The target is an RCK N-terminal domain-containing protein from Acidithiobacillaceae.

Target sequence: MPLKDHYIIVGDTPLARNSYRQLKDRGQVVRVILLRQPDDTYFQAEDVIIGDASDTDVLNQVQANVAAAVLALRADDSENAFIILATRELQGSAKTVAAVNDSKNLKRVQRVQPDMIIAPQVIGGEVLAMALNGEELSSDAILKMFQGNNQR

Starting minibinder: FGPPPPGALASPAARAAFSRIQIRVYREKFRKPAEERGLSRAENERRLDEALEAVDREFRRALRRMQ

Predicted complex (target, then binder):
């Protein structure tokens, strides 16, 4: 079964689990790369690949070069950066998304040039402050919060 | 060493060249083998910083040779 325009999630964080469910609920094809077999059945077994996504051989097993996106959503921000670098090594068309869990790492992760960055604590704080200050929460303002080294 | 100077990455073509050097240096010098999965977050941060510094050195050398 050739994969194309599918989504690849790396990690077993709450963000990775929620992203998996949301994409699956929208009818998307999703594969999940984990370092070890999960203890529960949250991920459908056929969607799970065991391996290190910083290894391009593992990324090739899920055809990352033709994926719609690779989402590096592990708890270790530097590991997410290495996963982005491995994905870019394939020179495919996939969009790259990196989580930043600790704001001190934002600039480090930006330097590996992901297409999008999701920094949940930073975004949450920004949205809360805007709401408390009576600022408008437009779709454009929210989308800009996810920009990494995207097109300018 | 540090990040590239301001303006060095102003165009998409310059960013693409920097990205190619970044990928090459990472592959040759810093690709993480499987046995390194147990590194602490601080150790992974240092390893990433080393990779970025090596990229900066190689990019600056490449710029000088192209000029």
């Amino acid at each position: 079964m050739p994969l194309k325009d599918h989504y690849i999630i790396v990690g077993d964080t709450p963000l990775a689990r929620n992203s998996y469910r949301q994409l699956k609920d929208r009818g998307q094809v999703v594969r999940v790369i984990l370092l070890r077999q999960p203890d529960d059945t949250y991920f459908q077994a056929e969607d799970v690949i065991i391996g290190d996504a910083s290894d391009t051989d593992v990324l090739n097993q899920v055809q990352a070069n033709v994926a719609a996106a690779v989402l590096a959503l592990r708890a270790d921000d530097s590991e997410n950066a290495f996963i982005i670098l491995a994905t870019r090594e394939l020179q495919g068309s996939a969009k790259t998304v990196a989580a930043v869990n600790d704001s001190k790492n934002l600039k480090r992760v930006q330097r590996v040039q992901p297409d999008m960055i999701i920094a949940p604590q930073v975004i949450g704080g920004e949205v809360l402050a805007m709401a408390l200050n009576g600022e408008e929460l437009s779709s454009d303002a929210i989308l800009k919060m996810f920009q990494g080294n995207n097109q300018r | 060493f540090g990040p590239p100077p301001p303006g060095a990455l102003a165009s998409p073509a310059a960013r693409a060249a920097f990205s190619r050097i970044q990928i090459r240096v990472y592959r040759e010098k810093f690709r993480k083998p499987a046995e390194e999965r147990g590194l602490s977050r601080a150790e992974n941060e240092r390893r990433l910083d080393e990779a970025l510094e090596a990229v900066d050195r190689e990019f600056r050398r490449a710029l000088r040779r192209m000029q």

All structures and binding effects described here come from computation, not from measurement.

The binder's L48, in helix 2, sits against the target's S78, A81, F82 and R108. What does L48->N do? It is predicted to weaken binding greatly, so the starting sequence remains the working design. The candidate cannot be placed reliably on the target, leaving its contacts unknown. A small polar amide is probably a poor substitute for leucine beside the nonpolar A81 and F82.

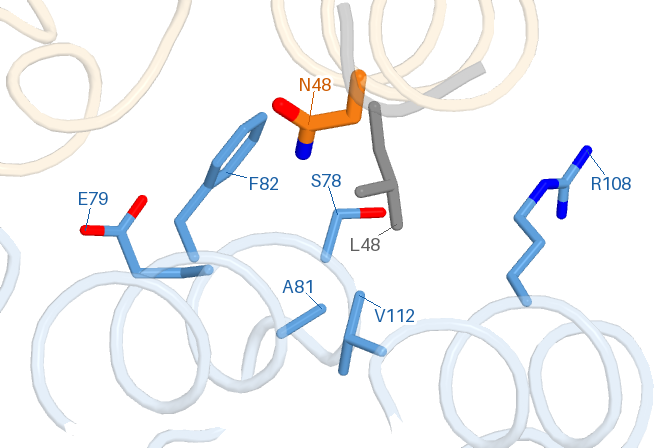
L48->N overlaid on the earlier design's pose, with the old side chain gray, the new one orange, and target residues including S78, A81, F82 and R108 blue. Dashes in these pictures mark polar contacts in a single prediction; only those that persist from model to model count as bonds in the text.

Also in helix 2, A51 only grazes the target's F82. How does A51->L fare? Predicted binding strengthens greatly, and this candidate becomes the working design. The leucine reaches the target's L85, likely filling hydrophobic space that alanine leaves empty. The gain comes even though the binder's R27 and R37 lose their salt bridges to the target's E89 and D52, respectively.

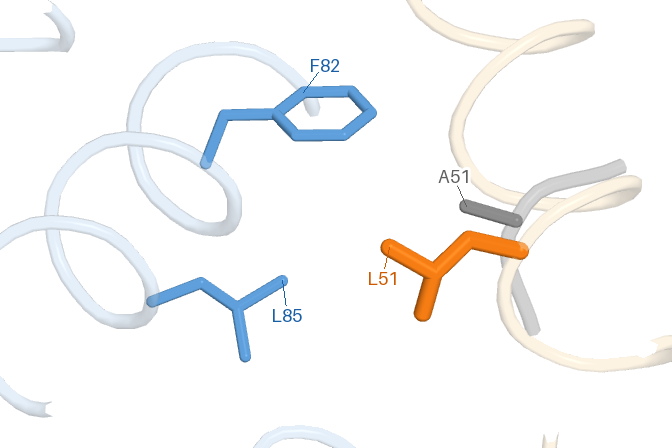
A51->L beside target residues F82 and L85.

What if L48->F puts an aromatic ring where leucine meets the target's S78, A81, F82 and R108? Binding is predicted to stay about the same, and leucine is retained. Phenylalanine keeps those neighbors and adds the target's V109 and V112. The site seems to accept a larger nonpolar group without rewarding the extra contact.

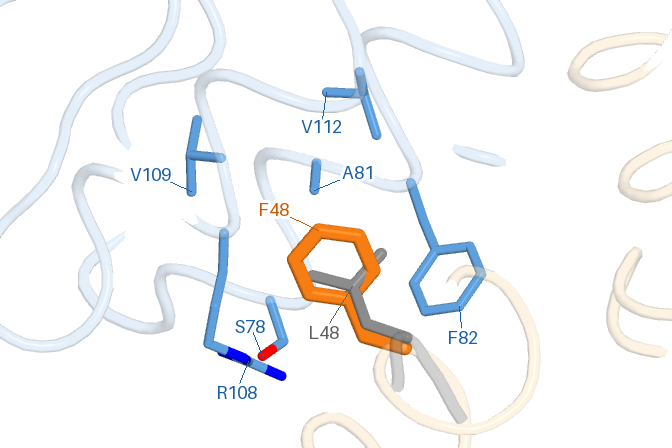
L48->F among target residues S78, A81, F82, R108, V109 and V112.

N44, in the binder's helix 2, hydrogen-bonds to the target's D76 and rests against its S78. What follows from N44->D? This change is predicted to weaken binding and is dropped. Aspartate still touches D76, but loses the hydrogen bond and brings a negative charge close to the target's D76 and E79. Repulsion is the likely cost.

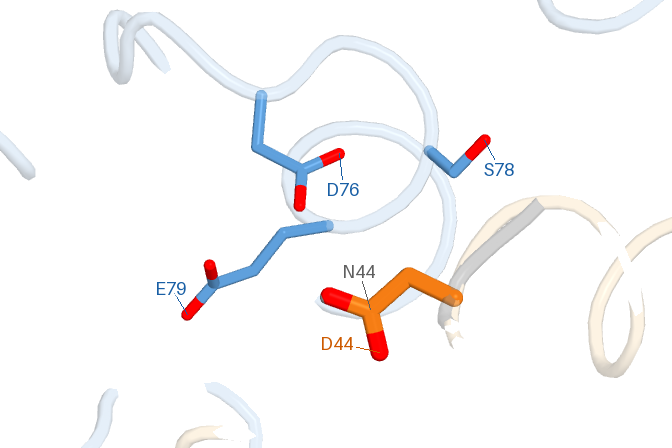
N44->D near target residues D76, S78 and E79.

In helix 1, the binder's F18 lies against the target's Q113. Does adding a hydroxyl through F18->Y matter? Predicted binding hardly moves, so F18 stays. Tyrosine lies against Q113 too, suggesting that either ring does the same job.

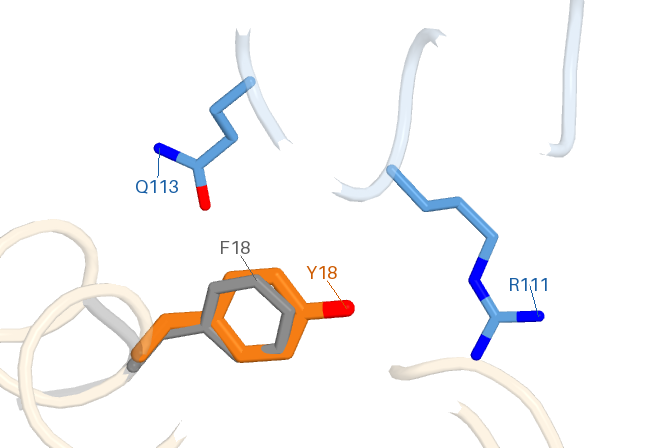
F18->Y with target residues R111 and Q113.

R31, in the loop between the binder's helices, forms a salt bridge with the target's E89. What is the effect of R31->K? It is predicted to strengthen binding, and joins L51 in the working design. Lysine preserves the bridge, settles against E89 and hydrogen-bonds to the target's T56. Since the charge is unchanged, the benefit probably comes from how its more compact tip fits.

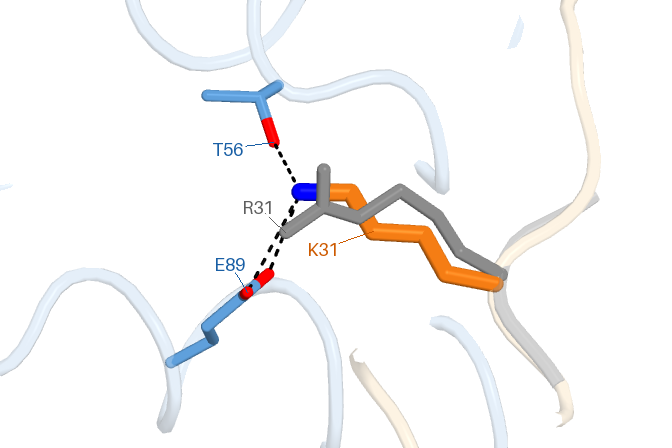
R31->K with target residues T56 and E89.

The binder's R27, in helix 1, leans on the target's E89. How does the same swap, R27->K, play out here? No appreciable shift in binding is predicted, and arginine remains. Lysine also leans on E89, and neither side chain forms a salt bridge in this setting, which may be why they are interchangeable.

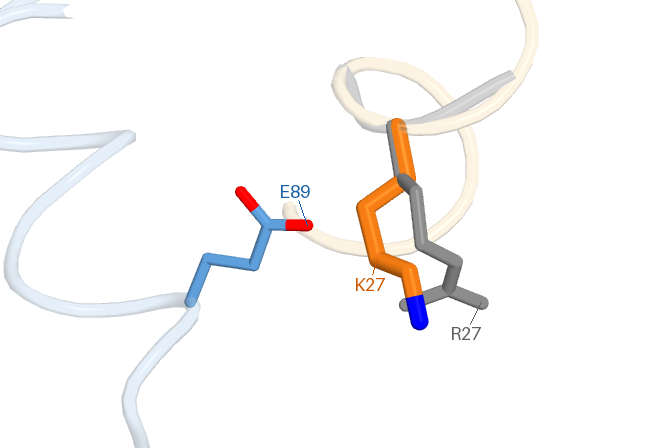
R27->K next to target residue E89.

The binder's K31 now has a hydrogen bond to the target's T56 and a salt bridge to its E89. What happens with K31->Y? A large weakening of binding is predicted, so lysine is kept. Tyrosine loses both partners and merely brushes the target's S54, while the binder's K32 loses its salt bridge to the target's D52. A bulky neutral ring apparently cannot replace a flexible positive side chain on this acidic surface.

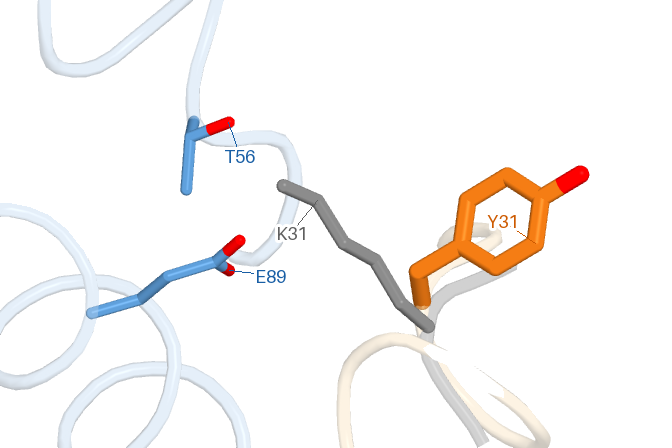
K31->Y shown with target residues T56 and E89.

R47, in the binder's helix 2, lies against the target's F82. Where does R47->T lead? It is predicted to weaken binding and is set aside. Threonine still touches F82, so the local contact does not explain the result. The cost may be indirect, as the binder's Y26 loses touch with the target's E89 and the bridge from binder K32 to target D52 disappears.

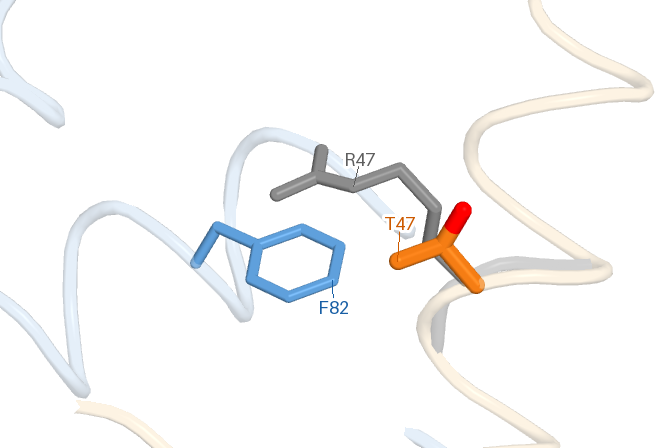
R47->T beside target residue F82.

The binder's I23, in helix 1, rests on the target's R88 and E89. What comes of making it polar with I23->Q? Binding is predicted to be essentially unchanged, and isoleucine stays. Glutamine hydrogen-bonds to both residues and to the backbone of the target's L85. However, the binder's S19 and K31 lose their hydrogen bonds to the target's R88 and T56, so gains and losses may cancel.

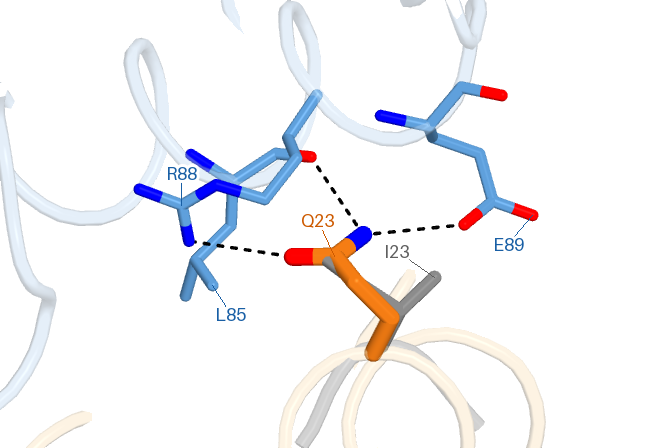
I23->Q with target residues L85, R88 and E89.

How does L48->H affect the spot where the binder's leucine nestles among the target's S78, A81, F82 and R108? Predicted binding weakens sharply, and the candidate is discarded. As with asparagine, no dependable bound arrangement emerges. Because phenylalanine is tolerated here, histidine's polarity is a likelier cause than its ring shape.

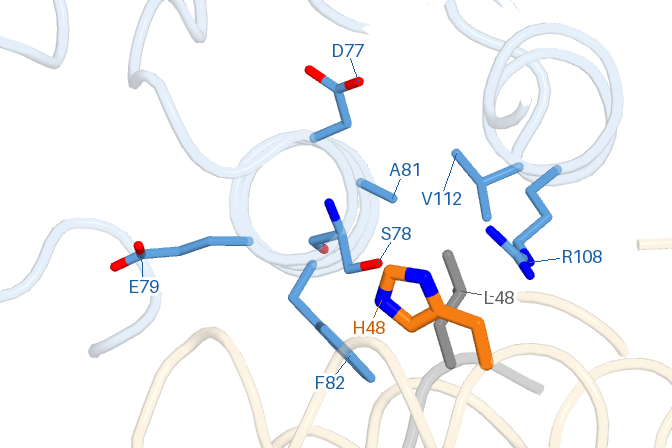
L48->H overlaid on the earlier design's pose, with target residues including S78, A81, F82 and R108.

F30, at the end of the binder's helix 1, makes only glancing contact with the target's F82. What does F30->L bring? The change is predicted to weaken binding greatly and is not kept. Leucine has no consistent target contact, but losing so faint a touch hardly explains the effect. The ring may help position the binder's other side chains, since its Q22 loses packing against the target's L85, as do its Y26 and K31 against E89.

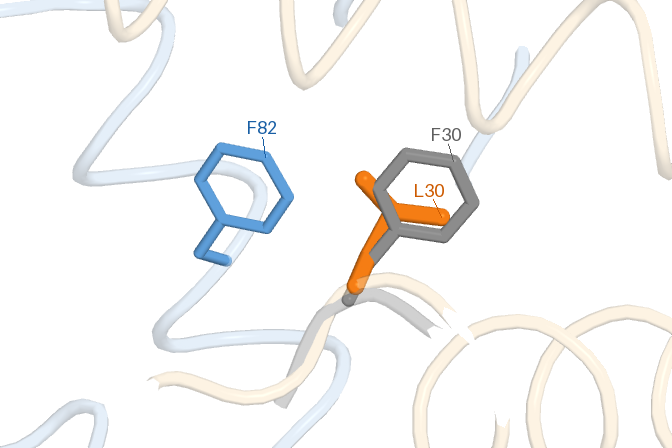
F30->L near target residue F82.

In helix 1, the binder's Q22 touches the target's L85 and hydrogen-bonds to the target's R88 and R111, the latter through its backbone. What results from Q22->L? Binding is predicted to strengthen, and L22 enters the working design alongside K31 and L51. Leucine gives up the hydrogen bonds but contacts the target's L85 and V112, while the binder's S19 gains a hydrogen bond to the target's Q113. Covering this nonpolar patch seems to be worth more than glutamine's polar contacts.

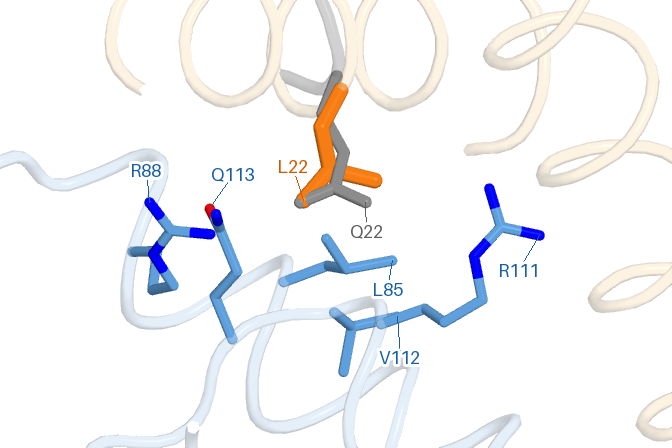
Q22->L among target residues L85, R88, R111, V112 and Q113.

With L22 in place, the binder's F18 still meets the target's Q113. What does F18->Y do now? Predicted binding again stays level, and phenylalanine is retained. This time tyrosine adds hydrogen bonds to the side chain and backbone of the target's R111. These may do little more than replace bonds to water.

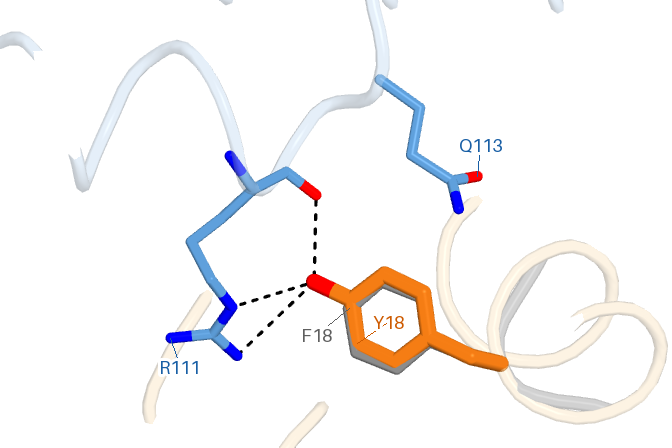
F18->Y alongside target residues R111 and Q113.

Y26, in the binder's helix 1, spans the target's F82, L85, A86 and E89. How does Y26->M compare? The prediction is weaker binding, so tyrosine remains. Methionine reaches F82 and L85 but not A86 or E89, suggesting that a slender chain covers this helical surface less well than a broad ring.

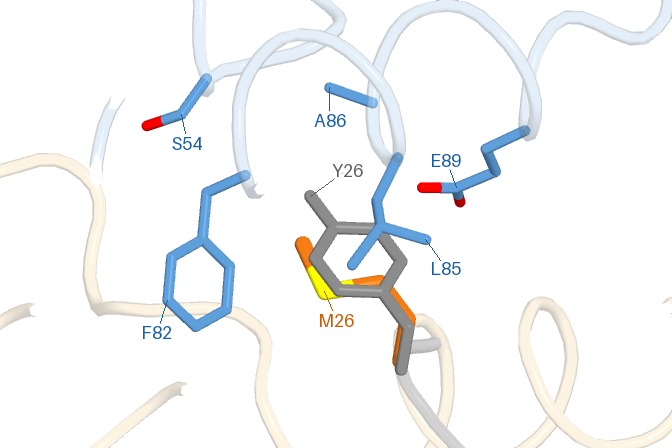
Y26->M with target residues including F82, L85, A86 and E89.

From helix 2, the binder's E45 forms salt bridges with the target's K104 and R108. What is the result of E45->Y? It is predicted to weaken binding and is left out. Tyrosine hydrogen-bonds to the target's N105 and R108 and lies along R108, but these contacts apparently do not repay the lost charge pairing.

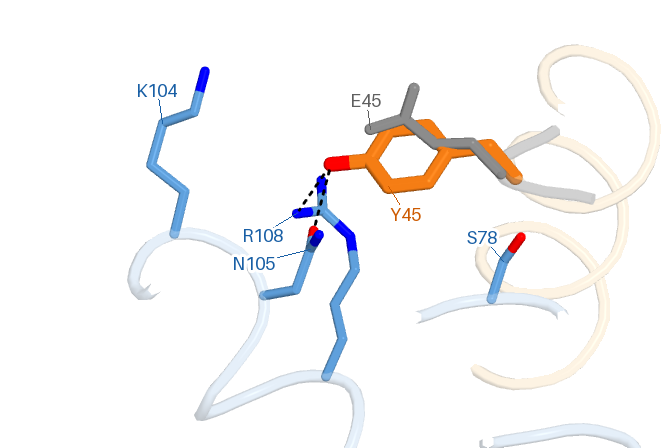
E45->Y near target residues S78, K104, N105 and R108.

Back in the loop, the binder's K31 engages the target's T56 and E89. What about K31->N? Predicted binding weakens, and lysine keeps its place. Asparagine scarcely reaches E89 and makes neither the salt bridge nor the T56 hydrogen bond. Taken with arginine and tyrosine, this suggests that the position needs both reach and positive charge.

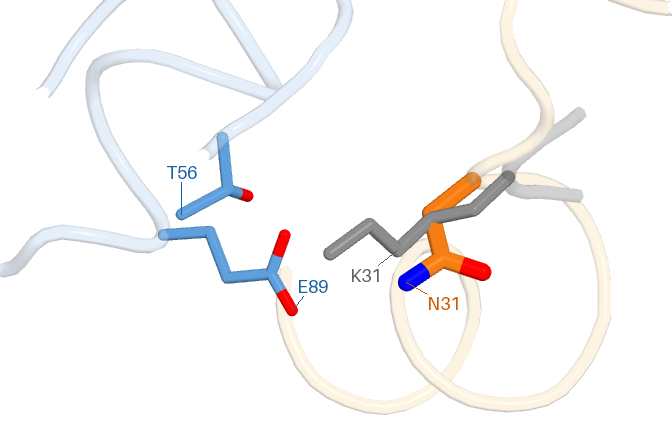
K31->N beside target residues T56 and E89.

What happens when E45->W replaces the binder glutamate paired with the target's K104 and R108? This candidate is predicted to bind more weakly, so glutamate stays. Tryptophan spreads over the target's D77, S78, N105 and R108, but the salt bridges vanish, as does the hydrogen bond from binder N44 to target D76. As with tyrosine, added surface seems a poor trade for negative charge.

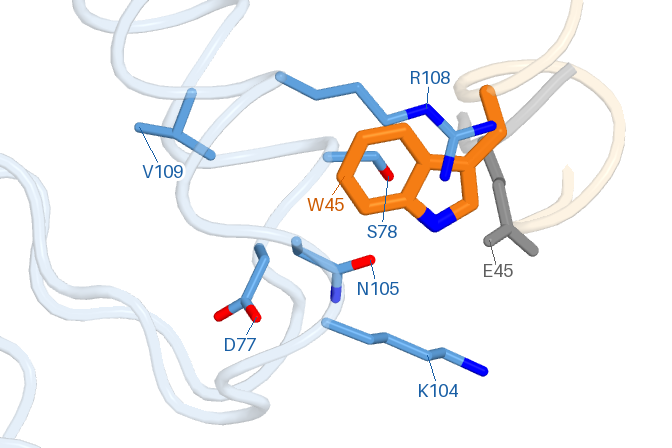
E45->W among target residues including D77, S78, K104, N105 and R108.

The best design overall carries Q22->L, R31->K and A51->L. It has a confidently modelled interface and is predicted to bind far more strongly than the starting minibinder.

Final sequence: FGPPPPGALASPAARAAFSRILIRVYREKFKKPAEERGLSRAENERRLDELLEAVDREFRRALRRMQ

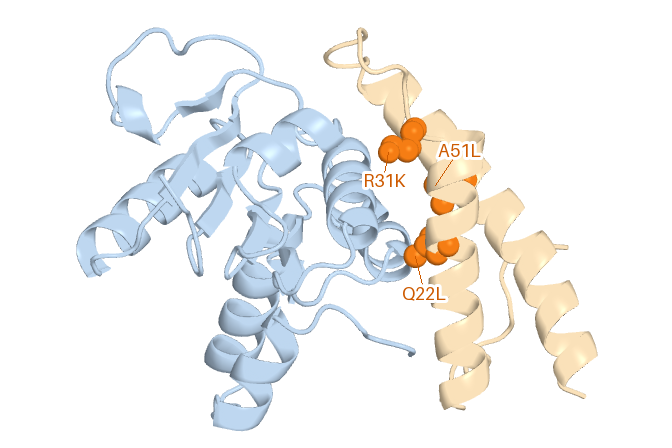
The whole final complex, with the target pale blue, the binder pale orange and the side chains that differ from the start as orange spheres.

The predictions favor a binder that covers the target's A81, F82, L85 and V112 with nonpolar side chains: leucine at binder positions 22 and 51, and leucine or phenylalanine at 48. They also favor keeping the binder's aromatic Y26 and F30, although F30 scarcely meets the target, and arginine over threonine at 47. Around this core, they favor matched polar partners: lysine at 31 for the target's E89 and T56, glutamate at 45 for its K104 and R108, and neutral asparagine at 44 for its D76. Binder positions 18, 23 and 27 tolerate the alternatives tried, without gain. The predictions argue against polar residues at 48, negative charge at 44, removing the rings at 26 or 30, and giving up the charges at 31 or 45.